The target is a restriction endonuclease from Aureimonas phyllosphaerae.

Target sequence: MPSDLNLNLDRVTAALRSRRMPVDTEARLQAEIGAVLADMGIPVTAEYRLDQRNRIDFFADGIGIEAKIGGGRLSVWRQLERYAAFPSITALVLVGTVAVPSSISTCGGKPFRHVSVGAGWL

Starting binder sequence: MLETHNLKTLAEAERAVARLNREGFRLPLDENGNTGISFVTLPDGRRRYAYIYRTRDGSYRLMMFDRRAR

A model of the two together, with the target as the first chain:
């Protein structure tokens, strides 16, 4: 039974939610995400190439992680659905300021988690 | 602080990897021109992170930044 992915997804999601994230640029958000993943000690690749035209910000053990500050919700969602179609992606995490309904837990038939950042820490 | 360094060629990326690995990082380039993310612990307890990836135009980008370990 492939339950190890769900445990890693939960661990990754919790780690990202516990970290105060910068929201002034995507580059700084990406740097903080990279630090969280590296600190967890799992193999992680930044700017992971899914194919010649598609890259995801981070990839760790089948989990694709995308950082977004701004942008249209539909455009971001279509991007994530495109990533979910790749066999190497087994789960997706969106980190950023783009709104996603809290009830959404799948993307393209694969586990999905949203880490909302920026506003809720005061 | 976040530092971004653009490297035009594979040779430049390989020299950057060699320099950083002498400093204690583990940053071997893979077949796609990317490393994993690596860090060293500085004397004051901060972690310095680094990674390299190949850009769409075929050059390379080195990212470096520090964080206090939590």
């Amino acid at each position: 039974m492939p339950s190890d992915l769900n445990l890693n997804l939960d661990r990754v999601t919790a780690a990202l939610r516990s970290r105060r994230m910068p929201v002034d640029t995507e580059a700084r958000l990406q740097a903080e995400i990279g630090a969280v993943l590296a600190d967890m000690g799992i193999p992680v690749t930044a700017e992971y190439r899914l194919d010649q035209r598609n890259r995801i910000d981070f990839f760790a053990d089948g989990i694709g992680i995308e950082a977004k500050i701004g942008g249209g919700r539909l455009s971001v969602w279509r991007q994530l659905e495109r990533y979910a179609a790749f066999p190497s992606i087994t789960a997706l995490v969106l980190v950023g300021t783009v709104a996603v309904p809290s009830s959404i837990s799948t993307c393209g038939g694969k586990p999905f988690r949203h880490v909302s950042v920026g506003a809720g820490w005061l | 602080m976040l530092e971004t360094h653009n490297l035009k060629t594979l040779a430049e990326a390989e020299r950057a990897v060699a320099r950083l690995n002498r400093e204690g990082f583990r940053l071997p380039l893979d077949e796609n021109g990317n490393t994993g993310i690596s860090f060293v612990t500085l004397p004051d307890g901060r972690r310095r992170y680094a990674y390299i990836y190949r850009t769409r135009d075929g050059s390379y980008r080195l990212m470096m930044f520090d964080r206090r370990a939590r």

All structures here are computed, and each change's effect is inferred from those predictions rather than measured.

## Two strand tyrosines

How do p.Tyr51Phe and p.Tyr53Phe alter the binder's interaction with the target? The predicted interaction is diminished, so the starting design remains the incumbent. Its third-strand Tyr51 and Tyr53 rest against the target's Ala46 and Glu47, respectively. Phenylalanine lacks only the hydroxyl, yet the variant has no reliable pose. One or both hydroxyls may matter, though the contacts do not show why.

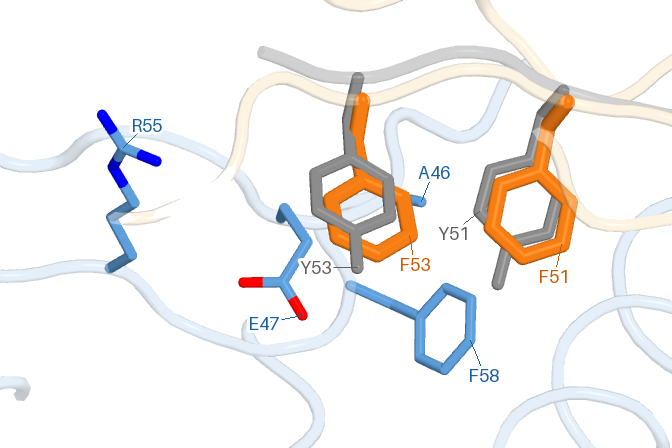
The changes p.Tyr51Phe and p.Tyr53Phe near target Ala46 and Glu47, with old side chains gray, new ones orange and target residues blue. Here and below, any dashes link polar atoms that lie close in one sampled model; the text goes by what most predictions agree on, which may be fewer bonds.

## Arginines 47 and 67

Do p.Arg47Tyr and p.Arg67Val compromise binding? Yes, predicted binding suffers badly. The incumbent's Arg47, on the third strand, and Arg67, on the fourth, form salt bridges with the target's Asp39 and Glu32, respectively. Neither replacement carries a charge to pair with these helix residues, which may explain why no convincing pose emerges.

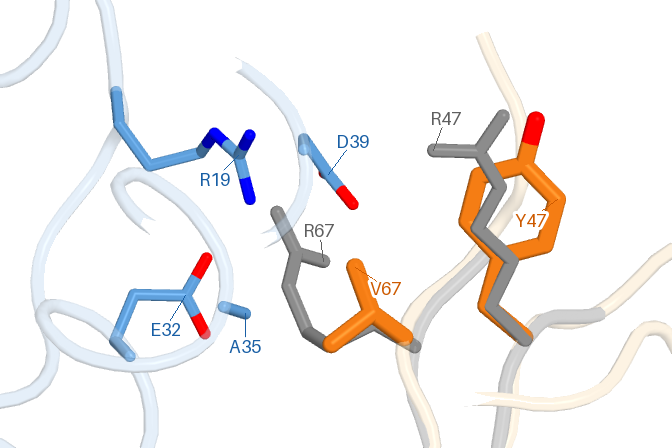
The changes p.Arg47Tyr and p.Arg67Val, laid onto the earlier pose, near target Asp39 and Glu32.

## Positions 39 and 67

Do p.Phe39Tyr and p.Arg67Lys push affinity up or down? Down, by prediction. The binder's second-strand ring at 39 still touches target Ala38, and its Lys67 keeps the salt bridge to target Glu32. Binder Arg56 even gains a hydrogen bond to the backbone of target Arg53, so the contacts leave this decline unexplained.

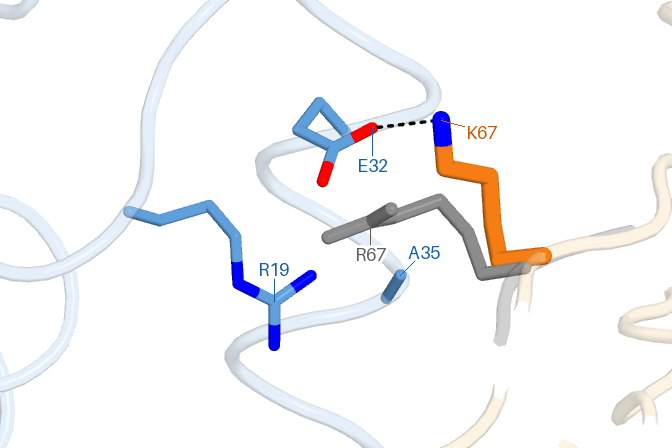
The change p.Arg67Lys near target Arg19, Glu32 and Ala35.

## Positions 2 and 56

What do p.Leu2Glu and p.Arg56Trp do to the interaction? They weaken it in the model. The binder's first-strand residue 2 trades packing on target Ala27 for a salt bridge with target Arg28. Its loop residue 56, formerly a like charge beside target Arg55, now packs against it. Both exchanges look attractive, but appealing contacts need not add up to a better design.

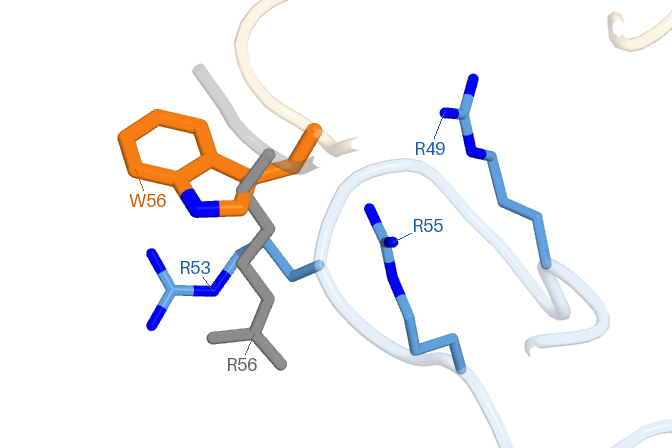
The change p.Arg56Trp near target Arg49, Arg53 and Arg55.

## Methionine 64

Does p.Met64Ile compromise binding? No, predicted binding is essentially intact, and the incumbent stays. Neither side chain at this fourth-strand binder position makes steady contact with the target.

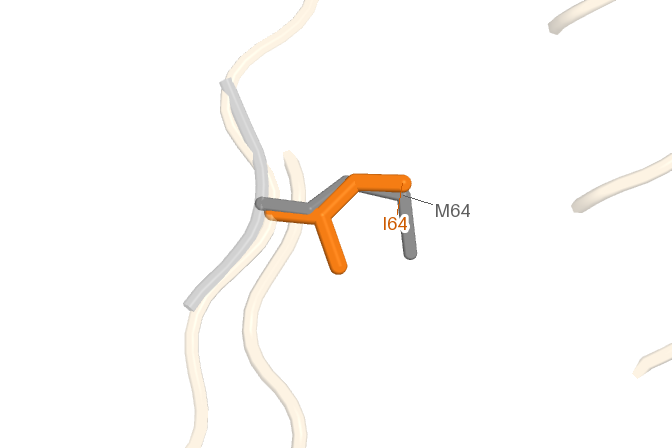
The change p.Met64Ile, with no target residue close enough to draw.

## Glycine 36

Which way does p.Gly36Arg move affinity? Sharply up, the prediction says, and this variant becomes the incumbent. The binder's loop glycine only grazes target Val44, whereas arginine lies against both Pro43 and Val44 of the target. These are nonpolar partners, so the gain probably comes from the side chain's hydrocarbon stretch rather than its charge.

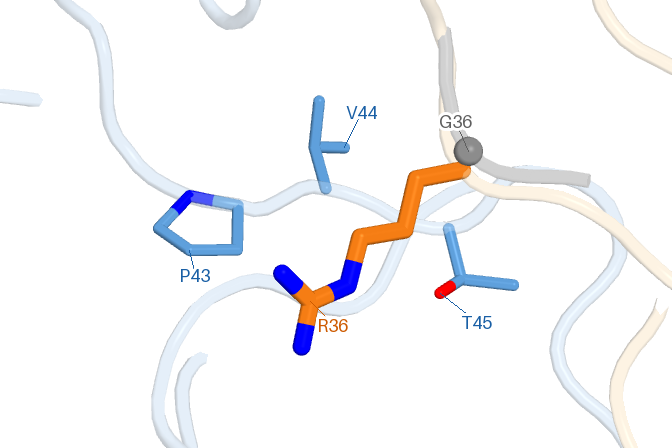
The change p.Gly36Arg near target Pro43, Val44 and Thr45.

## Loop positions 34 and 56

How do p.Asn34Thr and p.Arg56Ala affect the interaction? The modelled interaction is greatly diminished, with no dependable pose. In the incumbent, Asn34 hydrogen-bonds to the backbone of target Glu47, while Arg56 sits near the like-charged target Arg55. The shorter threonine may fail to reach that backbone, but the two changes cannot be separated.

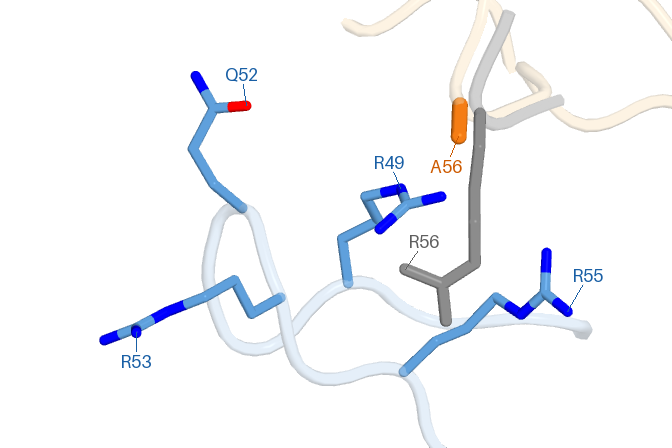
The change p.Arg56Ala near target Arg49, Gln52, Arg53 and Arg55.

## Positions 2 and 36

Is binding compromised by p.Leu2Gln and p.Arg36Leu? It isn't; it is predicted to strengthen, and both changes enter the incumbent. Binder Gln2 only brushes the target helix around Ala27, where leucine had packed. Binder Leu36 keeps the contact with target Pro43 and Val44. Leucine plausibly suits that greasy patch, although either change could supply the gain.

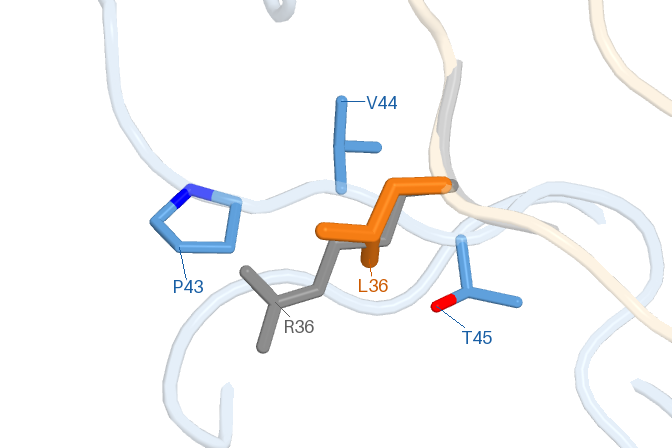
The change p.Arg36Leu near target Pro43, Val44 and Thr45.

## Loop positions 34 and 37

Do p.Asn34Trp and p.Ile37Ala raise or lower affinity? They lower the predicted affinity steeply. Binder Trp34 loses the hydrogen bond to target Glu47. The incumbent's Ile37 nestles among target Gly34, Ala38, Val44, Ala46 and Phe58 and bonds backbone to backbone with Val44; alanine touches only Gly34. The pose shifts, with binder Tyr51 moving from target Ala46 to Gln30 and Ala31, as though the loop has lost its anchor.

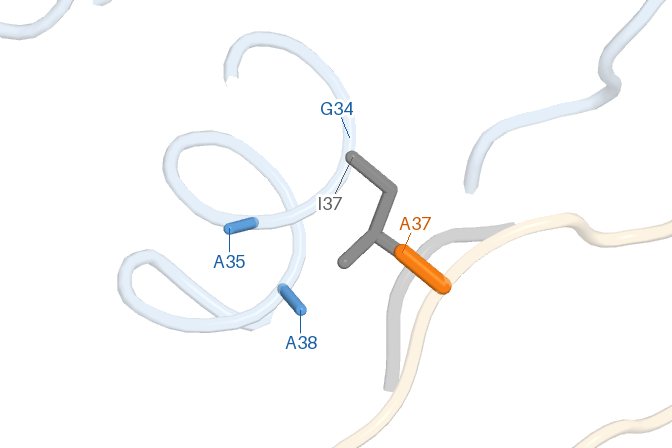
The change p.Ile37Ala near target Gly34, Ala35 and Ala38, with the old binder laid onto the new pose.

## Methionine 63

How does p.Met63Gln alter the interaction? It leaves the predicted interaction about the same and is not kept. This fourth-strand binder position has no lasting target contact, whether nonpolar or polar.

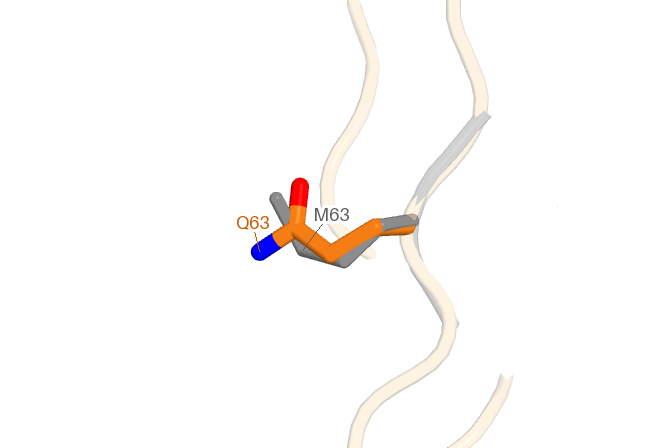
The change p.Met63Gln, with no target residue near enough to show.

## Lysine 8

Does p.Lys8Arg harm binding? No, modelled binding holds level, and the incumbent stands. One positive side chain replaces another in a binder loop, and neither engages the target steadily.

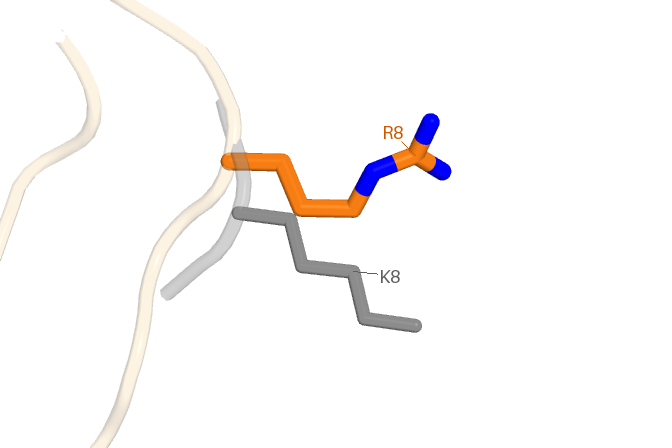
The change p.Lys8Arg, with no target residue within drawing range.

## Positions 8 and 36

Do p.Lys8Arg and p.Leu36His together push affinity up or down? Neither direction, the prediction suggests, so neither is adopted. Binder Arg8 again makes no steady contact, while His36 covers target Pro43 and Val44 as leucine does. With arginine, leucine and histidine all packing here, having a sizeable side chain seems to matter more than its identity.

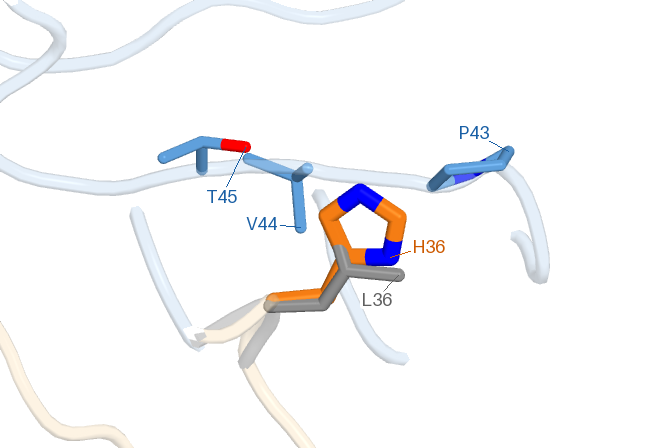
The change p.Leu36His near target Pro43, Val44 and Thr45.

## Positions 65 and 70

What becomes of the interaction with p.Phe65Tyr and p.Arg70His? It is predicted to be roughly unaltered, and the incumbent remains. The binder's fourth-strand Tyr65 keeps the packing on target Ala31 and hydrogen-bonds to its backbone, but no longer packs on target Ala35. Unlike the arginine, the binder's terminal His70 touches and hydrogen-bonds to target Arg19. Exposed hydrogen bonds compete with water, which may limit their worth.

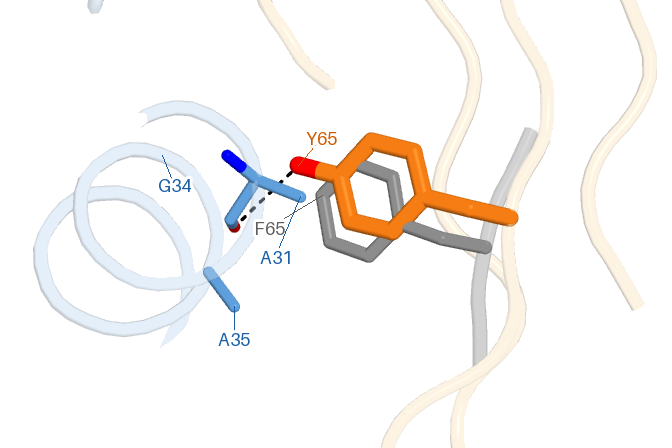
The change p.Phe65Tyr near target Ala31, Gly34 and Ala35.

## Tyrosine 51

Does p.Tyr51Leu compromise binding? Yes, predicted binding is weaker. Leucine scarcely reaches target Ala46, on which the tyrosine rests, and binder Asn34 loses its hydrogen bond to the target's Glu47 backbone. Tyrosine may therefore both supply packing and support the neighbouring binder loop.

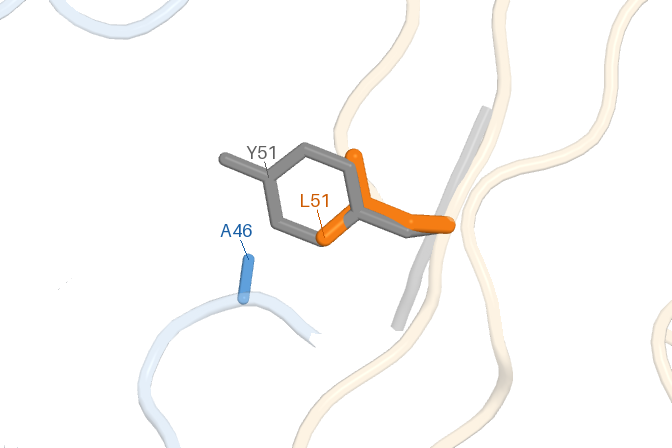
The change p.Tyr51Leu near target Ala46.

## Loop positions 28 and 32

Where do p.Pro28Ala and p.Asn32Arg send affinity? Up, according to the model, and both join the incumbent. Binder residue 28 has no steady target contact either way. Whereas binder Asn32 hardly meets target Arg49, Arg32 packs on and hydrogen-bonds to target Tyr48, with backbone hydrogen bonding to Arg49. Binder Asn34 also gains a bond to the target's Ala46 backbone. Arginine's reach is the likelier cause, though removing proline could help the loop settle.

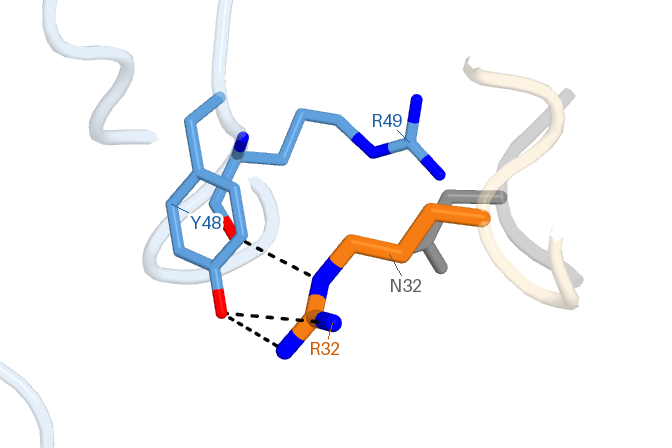
The change p.Asn32Arg near target Tyr48 and Arg49.

## Positions 47 and 65

How do p.Arg47Leu and p.Phe65Leu change the interaction? The predicted interaction is much diminished. Binder Leu65 still packs on target Ala31, but Leu47 gives up the salt bridge and barely meets target Asp39. Losing that charge pair is a plausible cause, consistent with the earlier variant lacking Arg47, though both variants carry a second change.

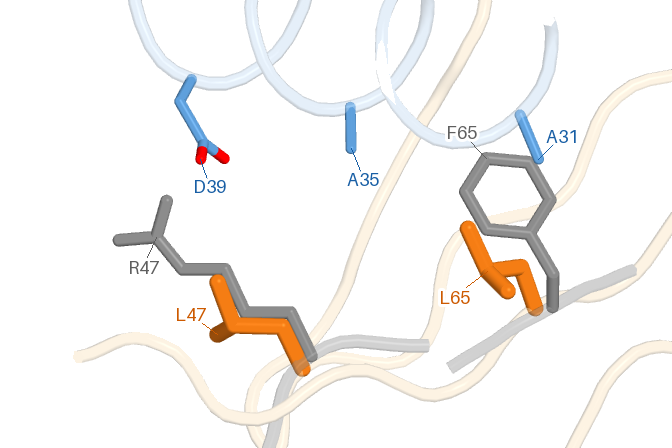
The changes p.Arg47Leu and p.Phe65Leu near target Asp39, Ala31 and Ala35.

## Phenylalanine 39

Does p.Phe39Tyr on its own impair binding? No, predicted binding is about the same, and the incumbent keeps phenylalanine. Either ring rests on target Ala38. This casts suspicion on p.Arg67Lys for the earlier paired decline, although the binder has changed since then.

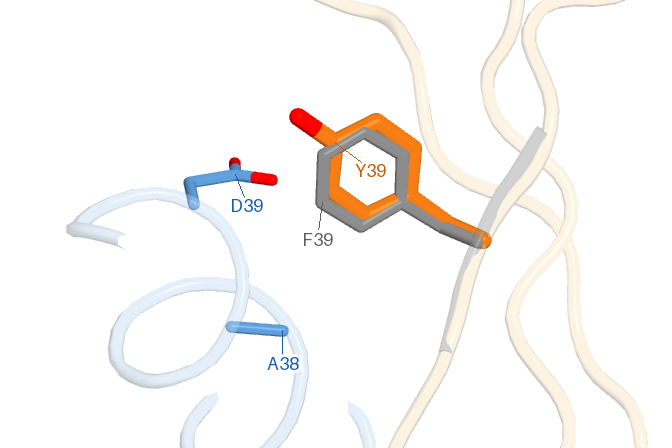
The change p.Phe39Tyr near target Ala38 and Asp39.

## Positions 35 and 69

Do p.Thr35Ser and p.Ala69Pro nudge affinity up or down? Down, as computed. Binder residue 35 only skims target Val44 and Thr45 in either form, and residue 69 in the tail has no steady contact. However, binder Ile37 stops packing on target Ala46, hinting that threonine may help shape the loop. An effect of the proline cannot be excluded.

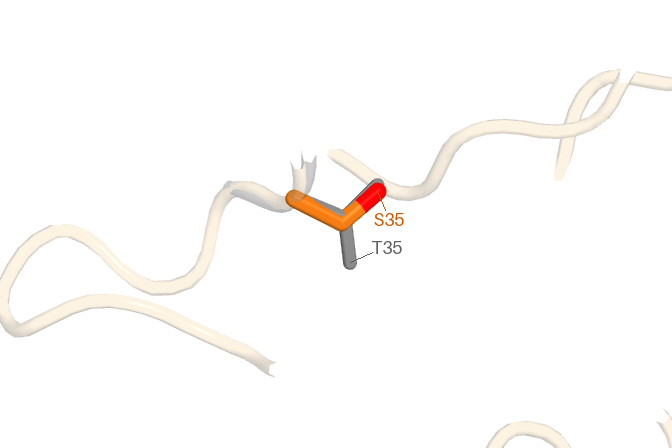
The change p.Thr35Ser, with no target residue close enough to draw.

## Positions 49 and 67

How do p.Tyr49Phe and p.Arg67Gln alter the interaction? They greatly diminish it in the prediction. The binder's third-strand residue 49 still packs on target Ala35 and Ala38, but loses its packing and hydrogen bond with Asp39. Binder Gln67 loses the salt bridge to target Glu32. Both acids thus lose a partner, which new packing of binder Arg68 on target Pro22 apparently cannot offset.

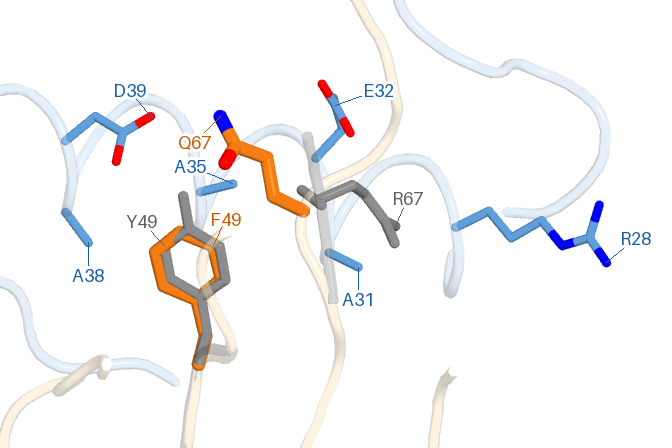
The changes p.Tyr49Phe and p.Arg67Gln near target Glu32, Ala35, Ala38 and Asp39.

## What the target wants

The best design carries p.Leu2Gln, p.Pro28Ala, p.Asn32Arg and p.Gly36Leu. Its interface is confidently modelled, and it is predicted to bind far better than the start.

Final binder sequence: MQETHNLKTLAEAERAVARLNREGFRLALDERGNTLISFVTLPDGRRRYAYIYRTRDGSYRLMMFDRRAR

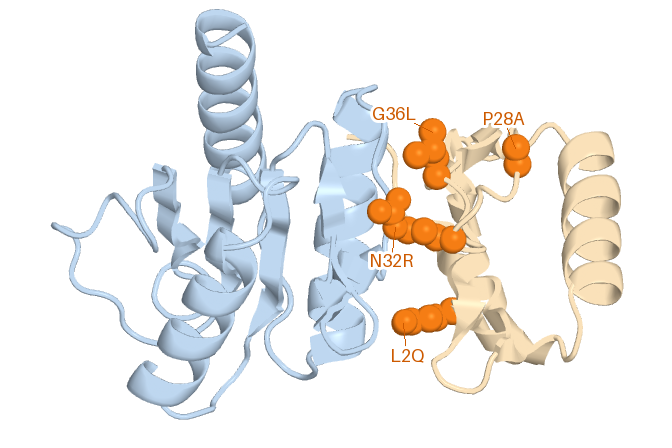
The final complex, with the target pale blue, the binder pale orange and side chains differing from the start as orange spheres.

The predictions favor a binder loop that follows the target from Pro43 to Arg49. That loop has arginine at 32 to reach target Tyr48, asparagine at 34 to bond with the target backbone, a sizeable side chain at 36 over target Pro43 and Val44, and isoleucine at 37 to fill the nonpolar hollow between the target's helix and loop.

On the binder's strands, they favor aromatic rings at 39, 49 and 65 against the target's helix alanines, and tyrosines at 51 and 53 against target Ala46 and Glu47. The target's acids appear to want partners: binder Arg47 and Tyr49 for Asp39, and binder Arg67 for Glu32. Much of this evidence comes from paired changes, so individual contributions remain uncertain.

The predictions argue against removing those partners, replacing binder Asn34 or Tyr51, shrinking Ile37 or leaving glycine at 36. The changes tried at binder positions 8, 63 and 64 make little predicted difference.